Client: The target is a bacterial DUF7718 domain-containing protein, with this sequence: MEYKSYVHMLTPTDRKRYQHLREGKKISGFVVQYETKIGDKWYPVVRYDTAHGVAHKDVLNHRGLREKVMLGEMDYKEALNLADVDIRENWTSYRAQFLRRMGKSTTPP

The starting nanobody, numbered sequentially along its chain, is: DVQLQASGGGSVQAGGSLRLSCVASQNIERILYLGWYRQVPGSQRERVALISQLYSEYAGSVEGRFTISRDNAKNSIYLQMNNLKPEDSAVYYCRADRGRIYWGQGTQVTVSS

The two are predicted to dock like this:
Amino acid sequence: MEYKSYVHMLTPTDRKRYQHLREGKKISGFVVQYETKIGDKWYPVVRYDTAHGVAHKDVLNHRGLREKVMLGEMDYKEALNLADVDIRENWTSYRAQFLRRMGKSTTPP
Amino acid sequence: DVQLQASGGGSVQAGGSLRLSCVASQNIERILYLGWYRQVPGSQRERVALISQLYSEYAGSVEGRFTISRDNAKNSIYLQMNNLKPEDSAVYYCRADRGRIYWGQGTQVTVSS
Repeated sequence: MEYKSYVHMLTPTDRKRYQHLREGKKISGFVVQYETKIGDKWYPVVRYDTAHGVAHKDVLNHRGLREKVMLGEMDYKEALNLADVDIRENWTSYRAQFLRRMGKSTTPP
Repeated sequence: DVQLQASGGGSVQAGGSLRLSCVASQNIERILYLGWYRQVPGSQRERVALISQLYSEYAGSVEGRFTISRDNAKNSIYLQMNNLKPEDSAVYYCRADRGRIYWGQGTQVTVSS
């Protein structure tokens, strides 16, 4: 069983964090999380994980309240790839939504 | 294989606190999820709290009263249980997810009204 954990910085205040377990070529479990830094604190914004035996997605607010999105039956490698692509392409939209729910706007005047 | 040893159970009055400990036989930094579950006789084990390197999660019935934490140097996780209620009485088990699921032996928590 091989474990990997790493961080990919998108900007100085935005990052993707990865943890996954592999047995040979098969992914046995993972967590992929986009986080944004506000003040001195990092907040999880979007999380994909296998904590409950299936792949699922959470969209979170600043208090940690989450909206769960089920991904259906999906191979964990496919789900991990989906997570990476979704966050890479949409993290700015997720951040904007997160800040709006906090009562902040990312739109310049 | 991961071996888990839970301890710290006991008897307390309602409103009291207890701290459970679980020591793993392996480096917990390499374990995807660790957690605490509890079971009353005749029921299935229910998840109380879950922790990874990235986040923690709680059952709604314990949110705000229980705190899961980890100490990587001691290969341990903890469950701080505050404002305990009689319905928290159960055998508590720690659990590790490394792709396979590993359970510790239970520790009894009894909360008197």

Consultant: Every gain, loss or lack of change I describe, like every structure, is computed rather than measured.

Client: The first round is Q53N, in the binder's CDR2, where Gln53 rests against the target's Gln19. What happens?

Consultant: It ranks about level with the starting design, which remains the parent for further edits. The shorter Asn53 still reaches Gln19 and adds a hydrogen bond to the target's Tyr3, with no evident benefit.

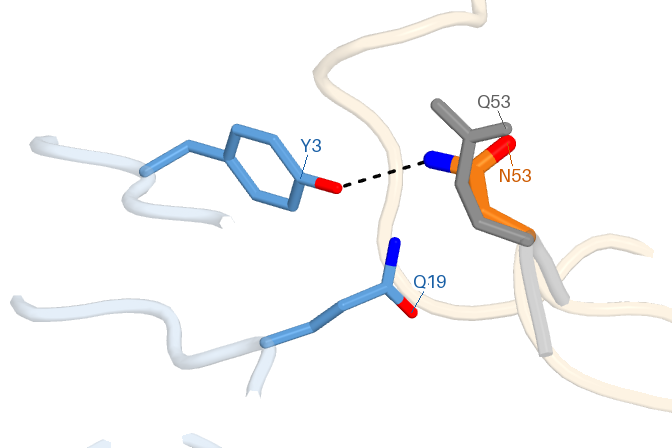
Q53N is shown with the old side chain in gray, the new one in orange and the target's Tyr3 and Gln19 in blue. Only one of the repeated predictions is pictured each time, with dashes for its possible hydrogen bonds; the text goes by what most predictions agree on, which may be fewer bonds.

Client: What about Y55V? Tyr55, also in CDR2, lies against the target's Val31 and Arg47 and hydrogen-bonds to Asp49.

Consultant: That is predicted to impair binding, and no reliable bound arrangement emerges. Valine is probably too small to cover the surface the ring spans.

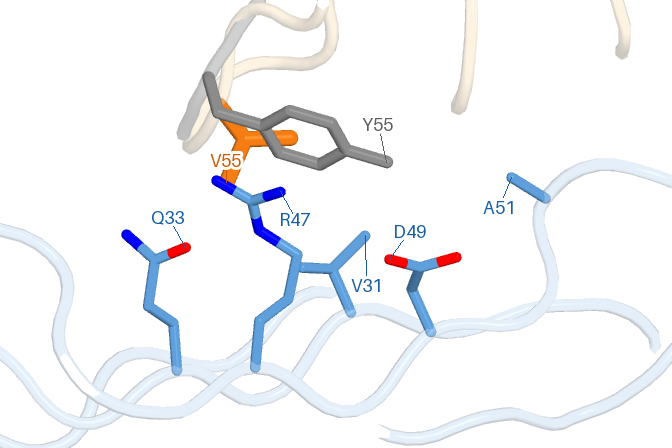
Y55V is shown with the target's Val31, Arg47 and Asp49.

Client: In CDR1, Leu32 nestles among the target's Gln19, Leu21, Gly29 and Phe30. How does L32S fare?

Consultant: It ranks far lower, and its placement on the target is uncertain. A small, polar serine would likely leave this partly hydrophobic patch unfilled.

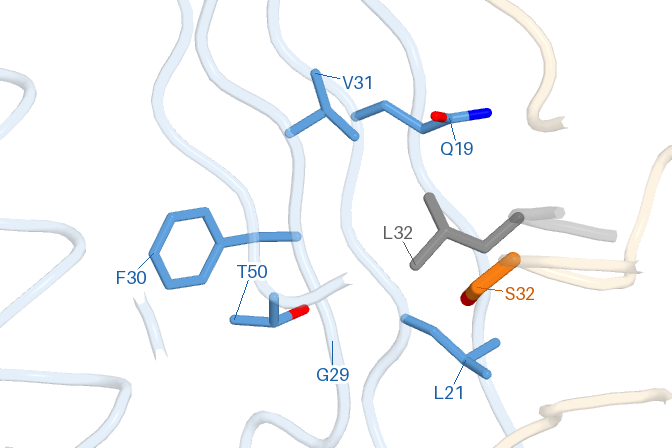
L32S is shown with the target's Gln19, Leu21, Gly29 and Phe30.

Client: Its neighbor Tyr33 hydrogen-bonds to the backbone of the target's Phe30 and touches Val31 and Ala51. And Y33L?

Consultant: The edit is predicted to be harmless, though no improvement, so the parent stays. Leu33 keeps only the Ala51 contact, while the binder's Leu32 picks up Val31, perhaps compensating. Like charges also draw close: binder Arg47 to target Arg66, and binder Glu57 to target Asp58.

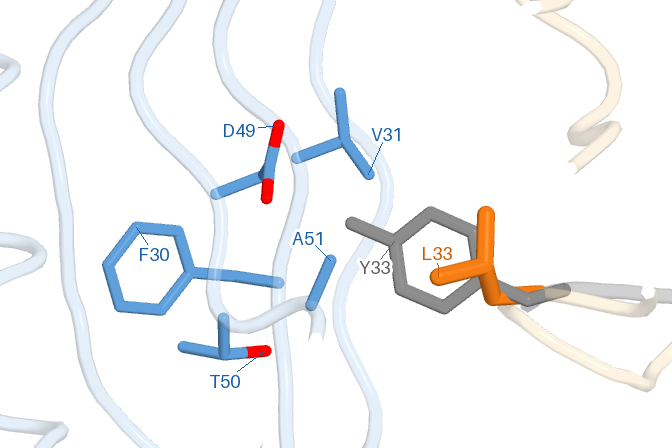
Y33L is shown with the target's Phe30, Val31 and Ala51.

Client: Suppose Y33Q replaces that same tyrosine with something polar?

Consultant: The ranking hardly moves, and Tyr33 stays. Glutamine also touches only the target's Ala51. With two such different replacements tolerated, the ring and its hydrogen bond seem dispensable.

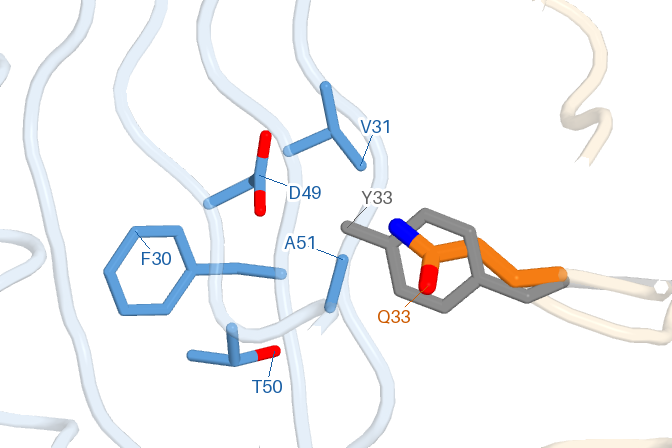
Y33Q is shown with the target's Phe30, Val31 and Ala51.

Client: Back in CDR2, Leu54 sits on the target's Arg17, Gln19 and Val31. What does L54E do?

Consultant: It is predicted to impair binding severely, leaving no dependable model of the complex. The nearby arginine might seem to invite an acid, but this spot probably needs nonpolar bulk, and burying a carboxylate beside Val31 would be costly.

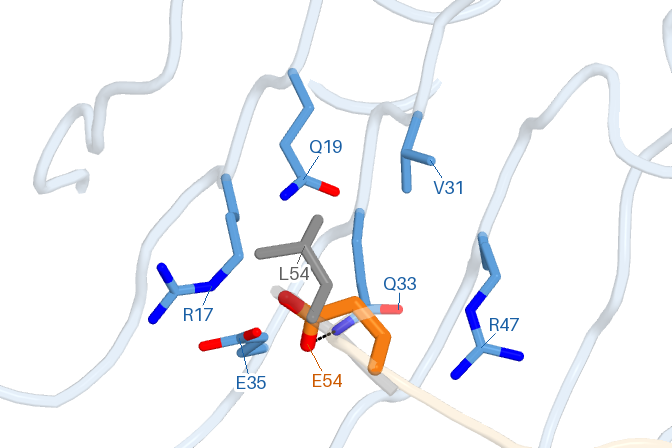
L54E is shown with the target's Arg17, Gln19 and Val31.

Client: How about R30F+G99M? Arg30 in CDR1 leans on the target's Tyr3, and Gly99 in CDR3 grazes Met1, Leu21 and Ser28.

Consultant: The pair ranks much lower, with no settled position on the target. Methionine may crowd a space that suits glycine, but this round cannot separate the two edits.

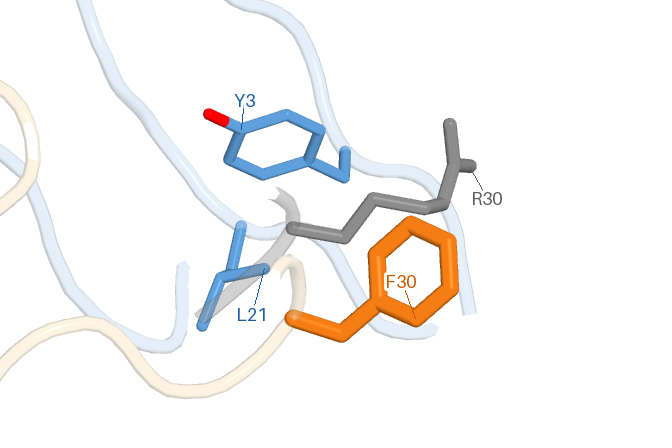
R30F is shown with the target's Tyr3 and Leu21.

Client: Asp97, in CDR3, only brushes the target's Leu21. What comes of D97G?

Consultant: It is predicted to be very harmful, and the binder cannot be placed with confidence. So faint a contact doesn't explain that. Aspartate may help shape the loop, which glycine would loosen.

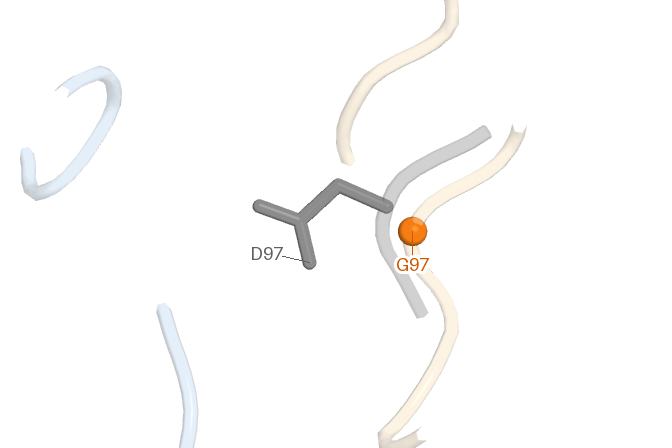
D97G is shown with no target residue close enough to draw.

Client: Consider L32E+Q53L. Leu32 occupies the patch around the target's Leu21 and Phe30, and both old residues touch Gln19.

Consultant: This ranks far below the parent and yields no trustworthy complex. I suspect the charge at position 32, since serine there is also poorly tolerated, but Q53L may contribute.

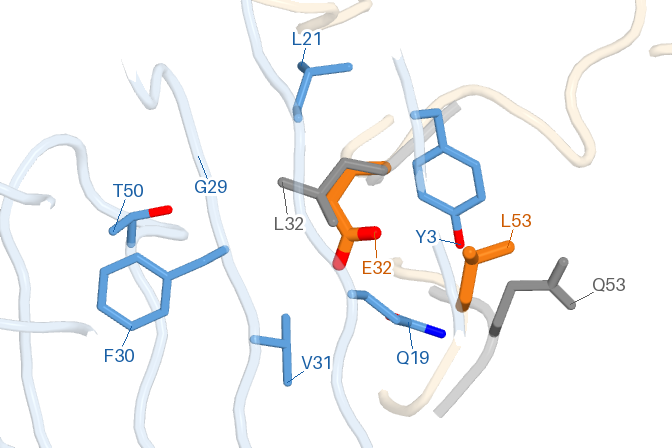
L32E+Q53L is shown with the target's Gln19, Leu21, Gly29 and Phe30.

Client: Glu57 in CDR2 forms a salt bridge with the target's Arg66 and a hydrogen bond with His52. What is the prediction for E57R?

Consultant: It is predicted to impair binding sharply, and the docking becomes uncertain. Reversing the charge presumably turns attraction to Arg66 into repulsion.

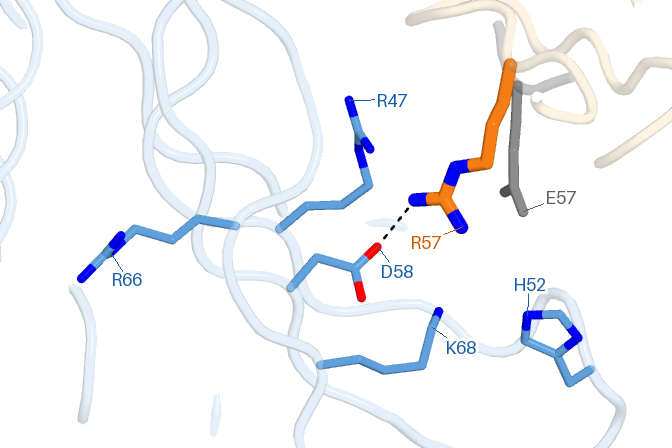
E57R is shown with the target's His52, Asp58 and Arg66.

Client: And R30E, at the binder's arginine that leans on the target's Tyr3?

Consultant: That one ranks higher and becomes the parent. Glu30 rests on Tyr3 just as arginine does, so the contacts don't explain the gain. A more favorable overall charge is one possibility.

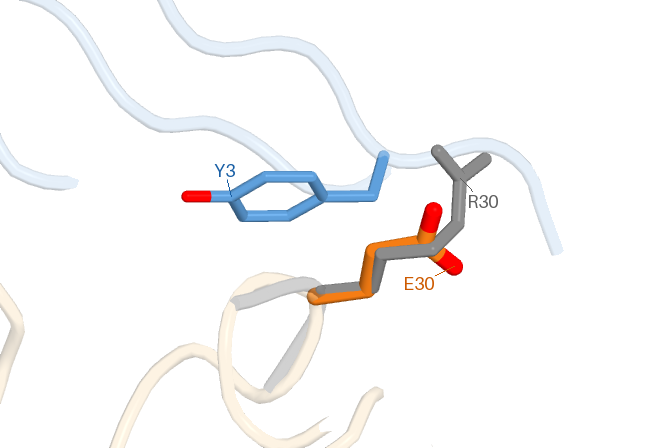
R30E is shown with the target's Tyr3.

Client: Now take Y55R+D97S. In this parent, Tyr55 contacts the target's Val31, Arg47 and Asp49, hydrogen-bonding to the last, while Asp97 skims Leu21.

Consultant: Together they are predicted to be very harmful, with no credible bound geometry. Arginine could pair with Asp49, but would also face the target's positive Arg47. Each position has already suffered from a single edit, so either could be responsible.

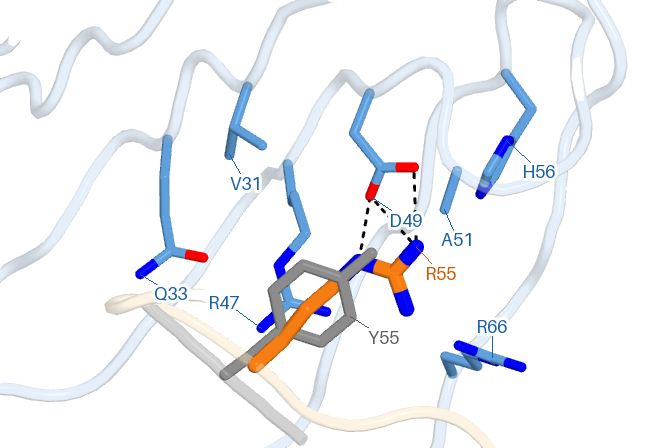
Y55R is shown with the target's Val31, Arg47 and Asp49.

Client: Arg98 in CDR3 makes only glancing contact with the target's Met1 and Leu21. Where does R98P land?

Consultant: It ranks far lower, and no convincing complex forms in the model. Those light contacts offer little explanation. Proline restricts the backbone and removes its amide hydrogen, which could distort the loop.

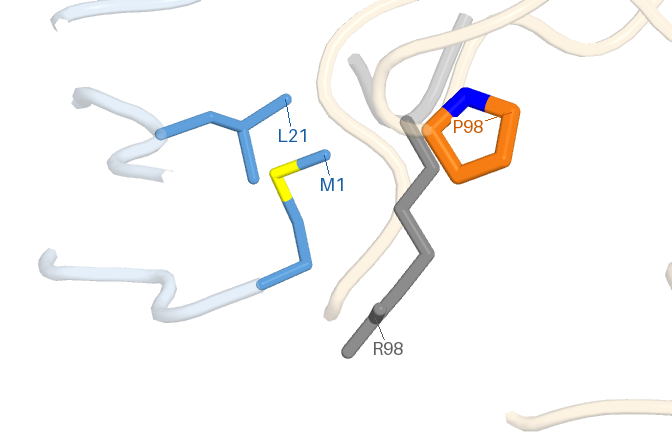
R98P is shown with the target's Met1 and Leu21.

Client: What about Q53N+L54F? Gln53 touches the target's Gln19, and Leu54 now lies across Arg17, Gln19, Val31 and Gln33.

Consultant: The combination is predicted to improve binding, so both edits join R30E in the parent. Asn53 hydrogen-bonds to Gln19, and Phe54 covers the same four residues as leucine, perhaps more fully. Elsewhere, the binder's Tyr33 gains a hydrogen bond to the target's Asp49, and its Arg98 settles against Leu21. Q53N alone was neutral, which points toward phenylalanine without isolating it.

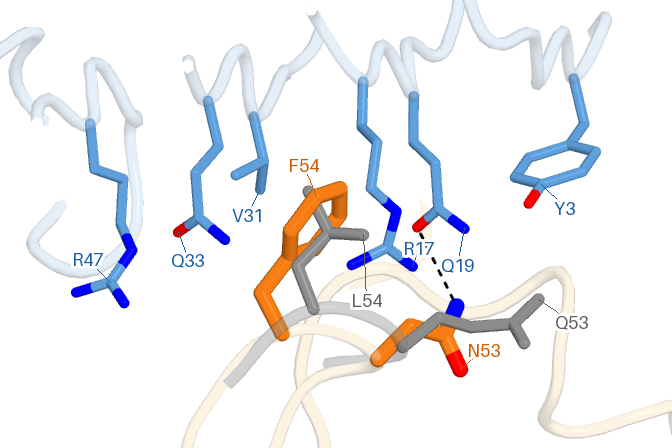
Q53N+L54F is shown with the target's Arg17, Gln19, Val31 and Gln33.

Client: Ser56 in CDR2 has no consistent contact with the target. Does S56T matter?

Consultant: It is predicted to be harmless but no help, so serine stays. Thr56 just grazes the target's Arg66, and its extra methyl group apparently has little to press against.

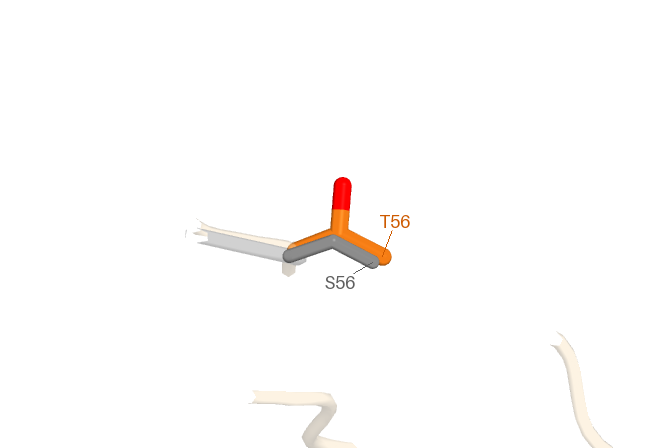
S56T is shown with no target residue close enough to draw.

Client: F54L restores leucine where Phe54 covers the target's Arg17, Gln19, Val31 and Gln33, with Asn53 left in place. What follows?

Consultant: The reversal ranks lower, so Phe54 is kept. Leucine misses Gln33, and the binder's Asn53 shifts its hydrogen bond from the target's Gln19 to Tyr3. The new contacts of the binder's Tyr33 and Arg98 vanish too. This isolates the ring's contribution: its broad face probably fits these strands better and helps seat other binder residues.

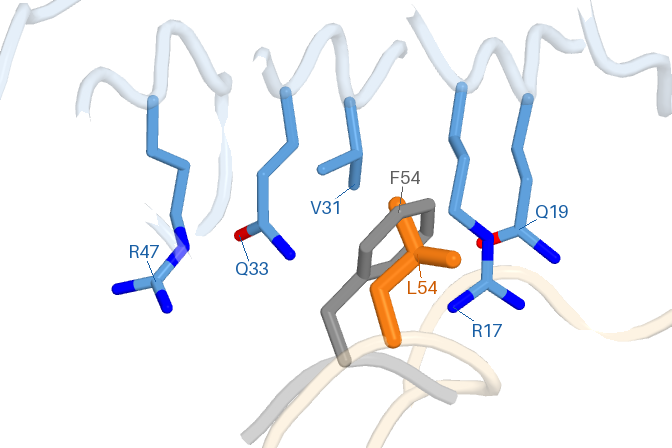
F54L is shown with the target's Arg17, Gln19, Val31 and Gln33.

Client: How does G99I do, given Gly99's light contact with the target's Met1, Leu21 and Ser28?

Consultant: It is predicted to impair binding greatly. Ile99 presses on the target's Met1 and Glu23, while the binder's Arg98 meets Met1 and its Glu29 forms a backbone hydrogen bond to Gln19. Despite these new contacts, the bulk may shift the binder or strain CDR3, which would also fit the round containing G99M.

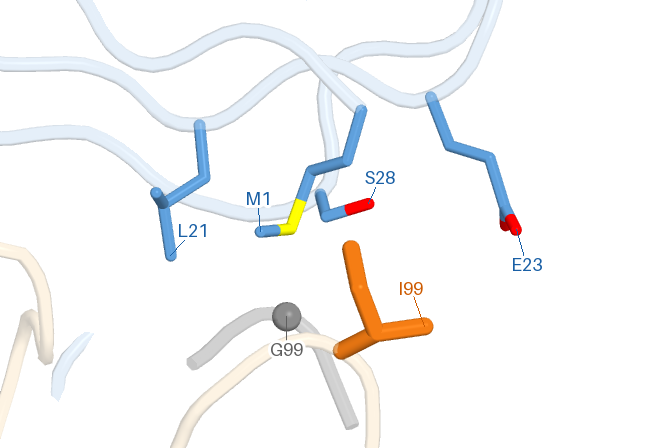
G99I is shown with the target's Met1, Leu21, Glu23 and Ser28.

Client: Y55F removes a hydroxyl. Here Tyr55 lies against the target's Arg47 and Asp49 and hydrogen-bonds to Asp49. What is the result?

Consultant: It is predicted to be helpful, and the parent takes on Phe55. The ring touches the target's Val31, Arg47 and Asp49. The binder's Tyr33 trades its hydrogen bond with Asp49 for one with Thr50, its Leu50 reaches Ala51, and its Phe54 reaches Tyr18, though Arg98 eases off Leu21. Taken with the valine result, this suggests the ring matters more than the hydrogen bond.

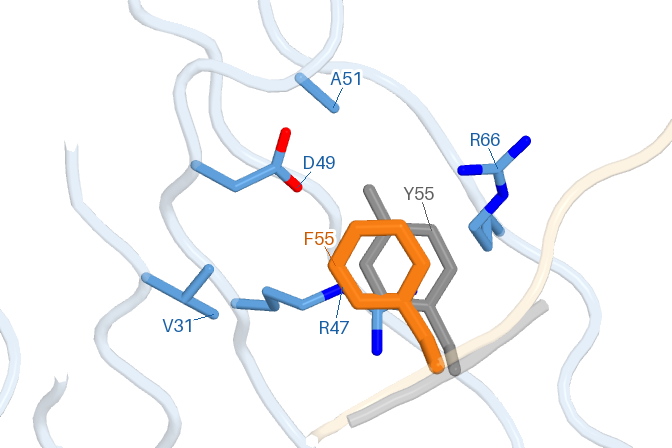
Y55F is shown with the target's Val31, Arg47 and Asp49.

Client: And L50R+N53E? In CDR2, Leu50 touches the target's Ala51, and Asn53 sits against Gln19 and hydrogen-bonds to it.

Consultant: The ranking drops steeply and the bound position is unresolved, so neither edit is kept. Both put charges against uncharged partners, which may be costly, but their effects cannot be separated.

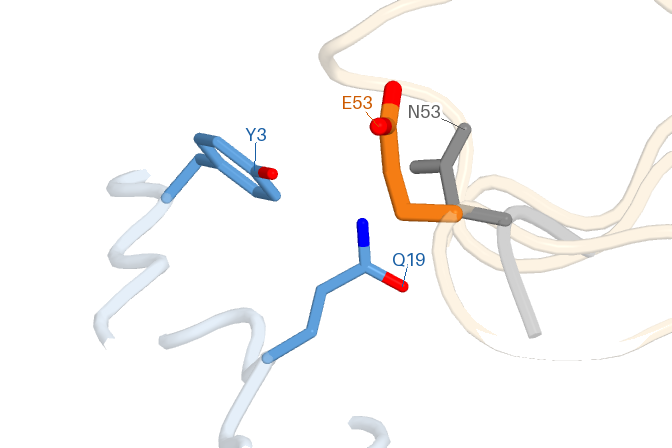
N53E is shown with the target's Tyr3 and Gln19.

Client: Which design comes out best overall?

Consultant: The one carrying R30E+Q53N+L54F+Y55F. It ranks far higher than the start, though its predicted interface is only moderately confident. Its sequence is: DVQLQASGGGSVQAGGSLRLSCVASQNIEEILYLGWYRQVPGSQRERVALISNFFSEYAGSVEGRFTISRDNAKNSIYLQMNNLKPEDSAVYYCRADRGRIYWGQGTQVTVSS

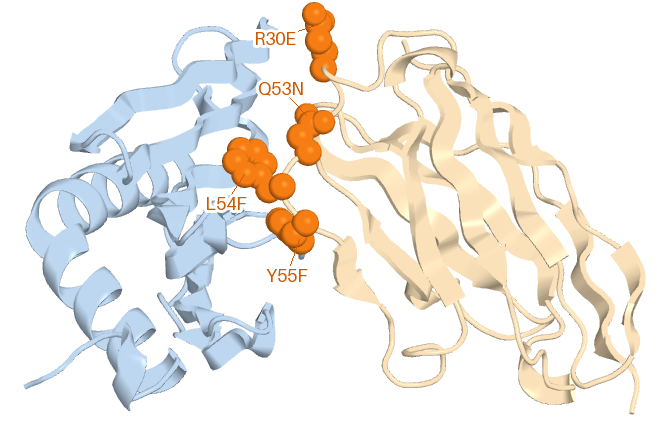
The whole final complex is shown with the target in pale blue, the binder in pale orange and the side chains that differ from the start as orange spheres.

Client: So what does this target want from a binder?

Consultant: The predictions favor nonpolar side chains from CDR1 and CDR2 laid across its strands. That means leucine at binder position 32 by the target's Leu21 and Phe30, phenylalanine at 54 over Arg17, Gln19, Val31 and Gln33, and phenylalanine at 55 against Val31, Arg47 and Asp49. They also favor an acid at 57 facing the target's Arg66 and His52, and glutamate over arginine at 30, beside Tyr3. Binder positions 33 and 56 tolerate the edits tried, and either amide can serve at 53.

They argue against shrinking the side chains at 32 and 55, or putting a charge at 54 or a positive one at 57. In CDR3 they favor leaving Asp97, Arg98 and Gly99 alone: these residues hardly touch the target, yet every design that alters them ranks far lower.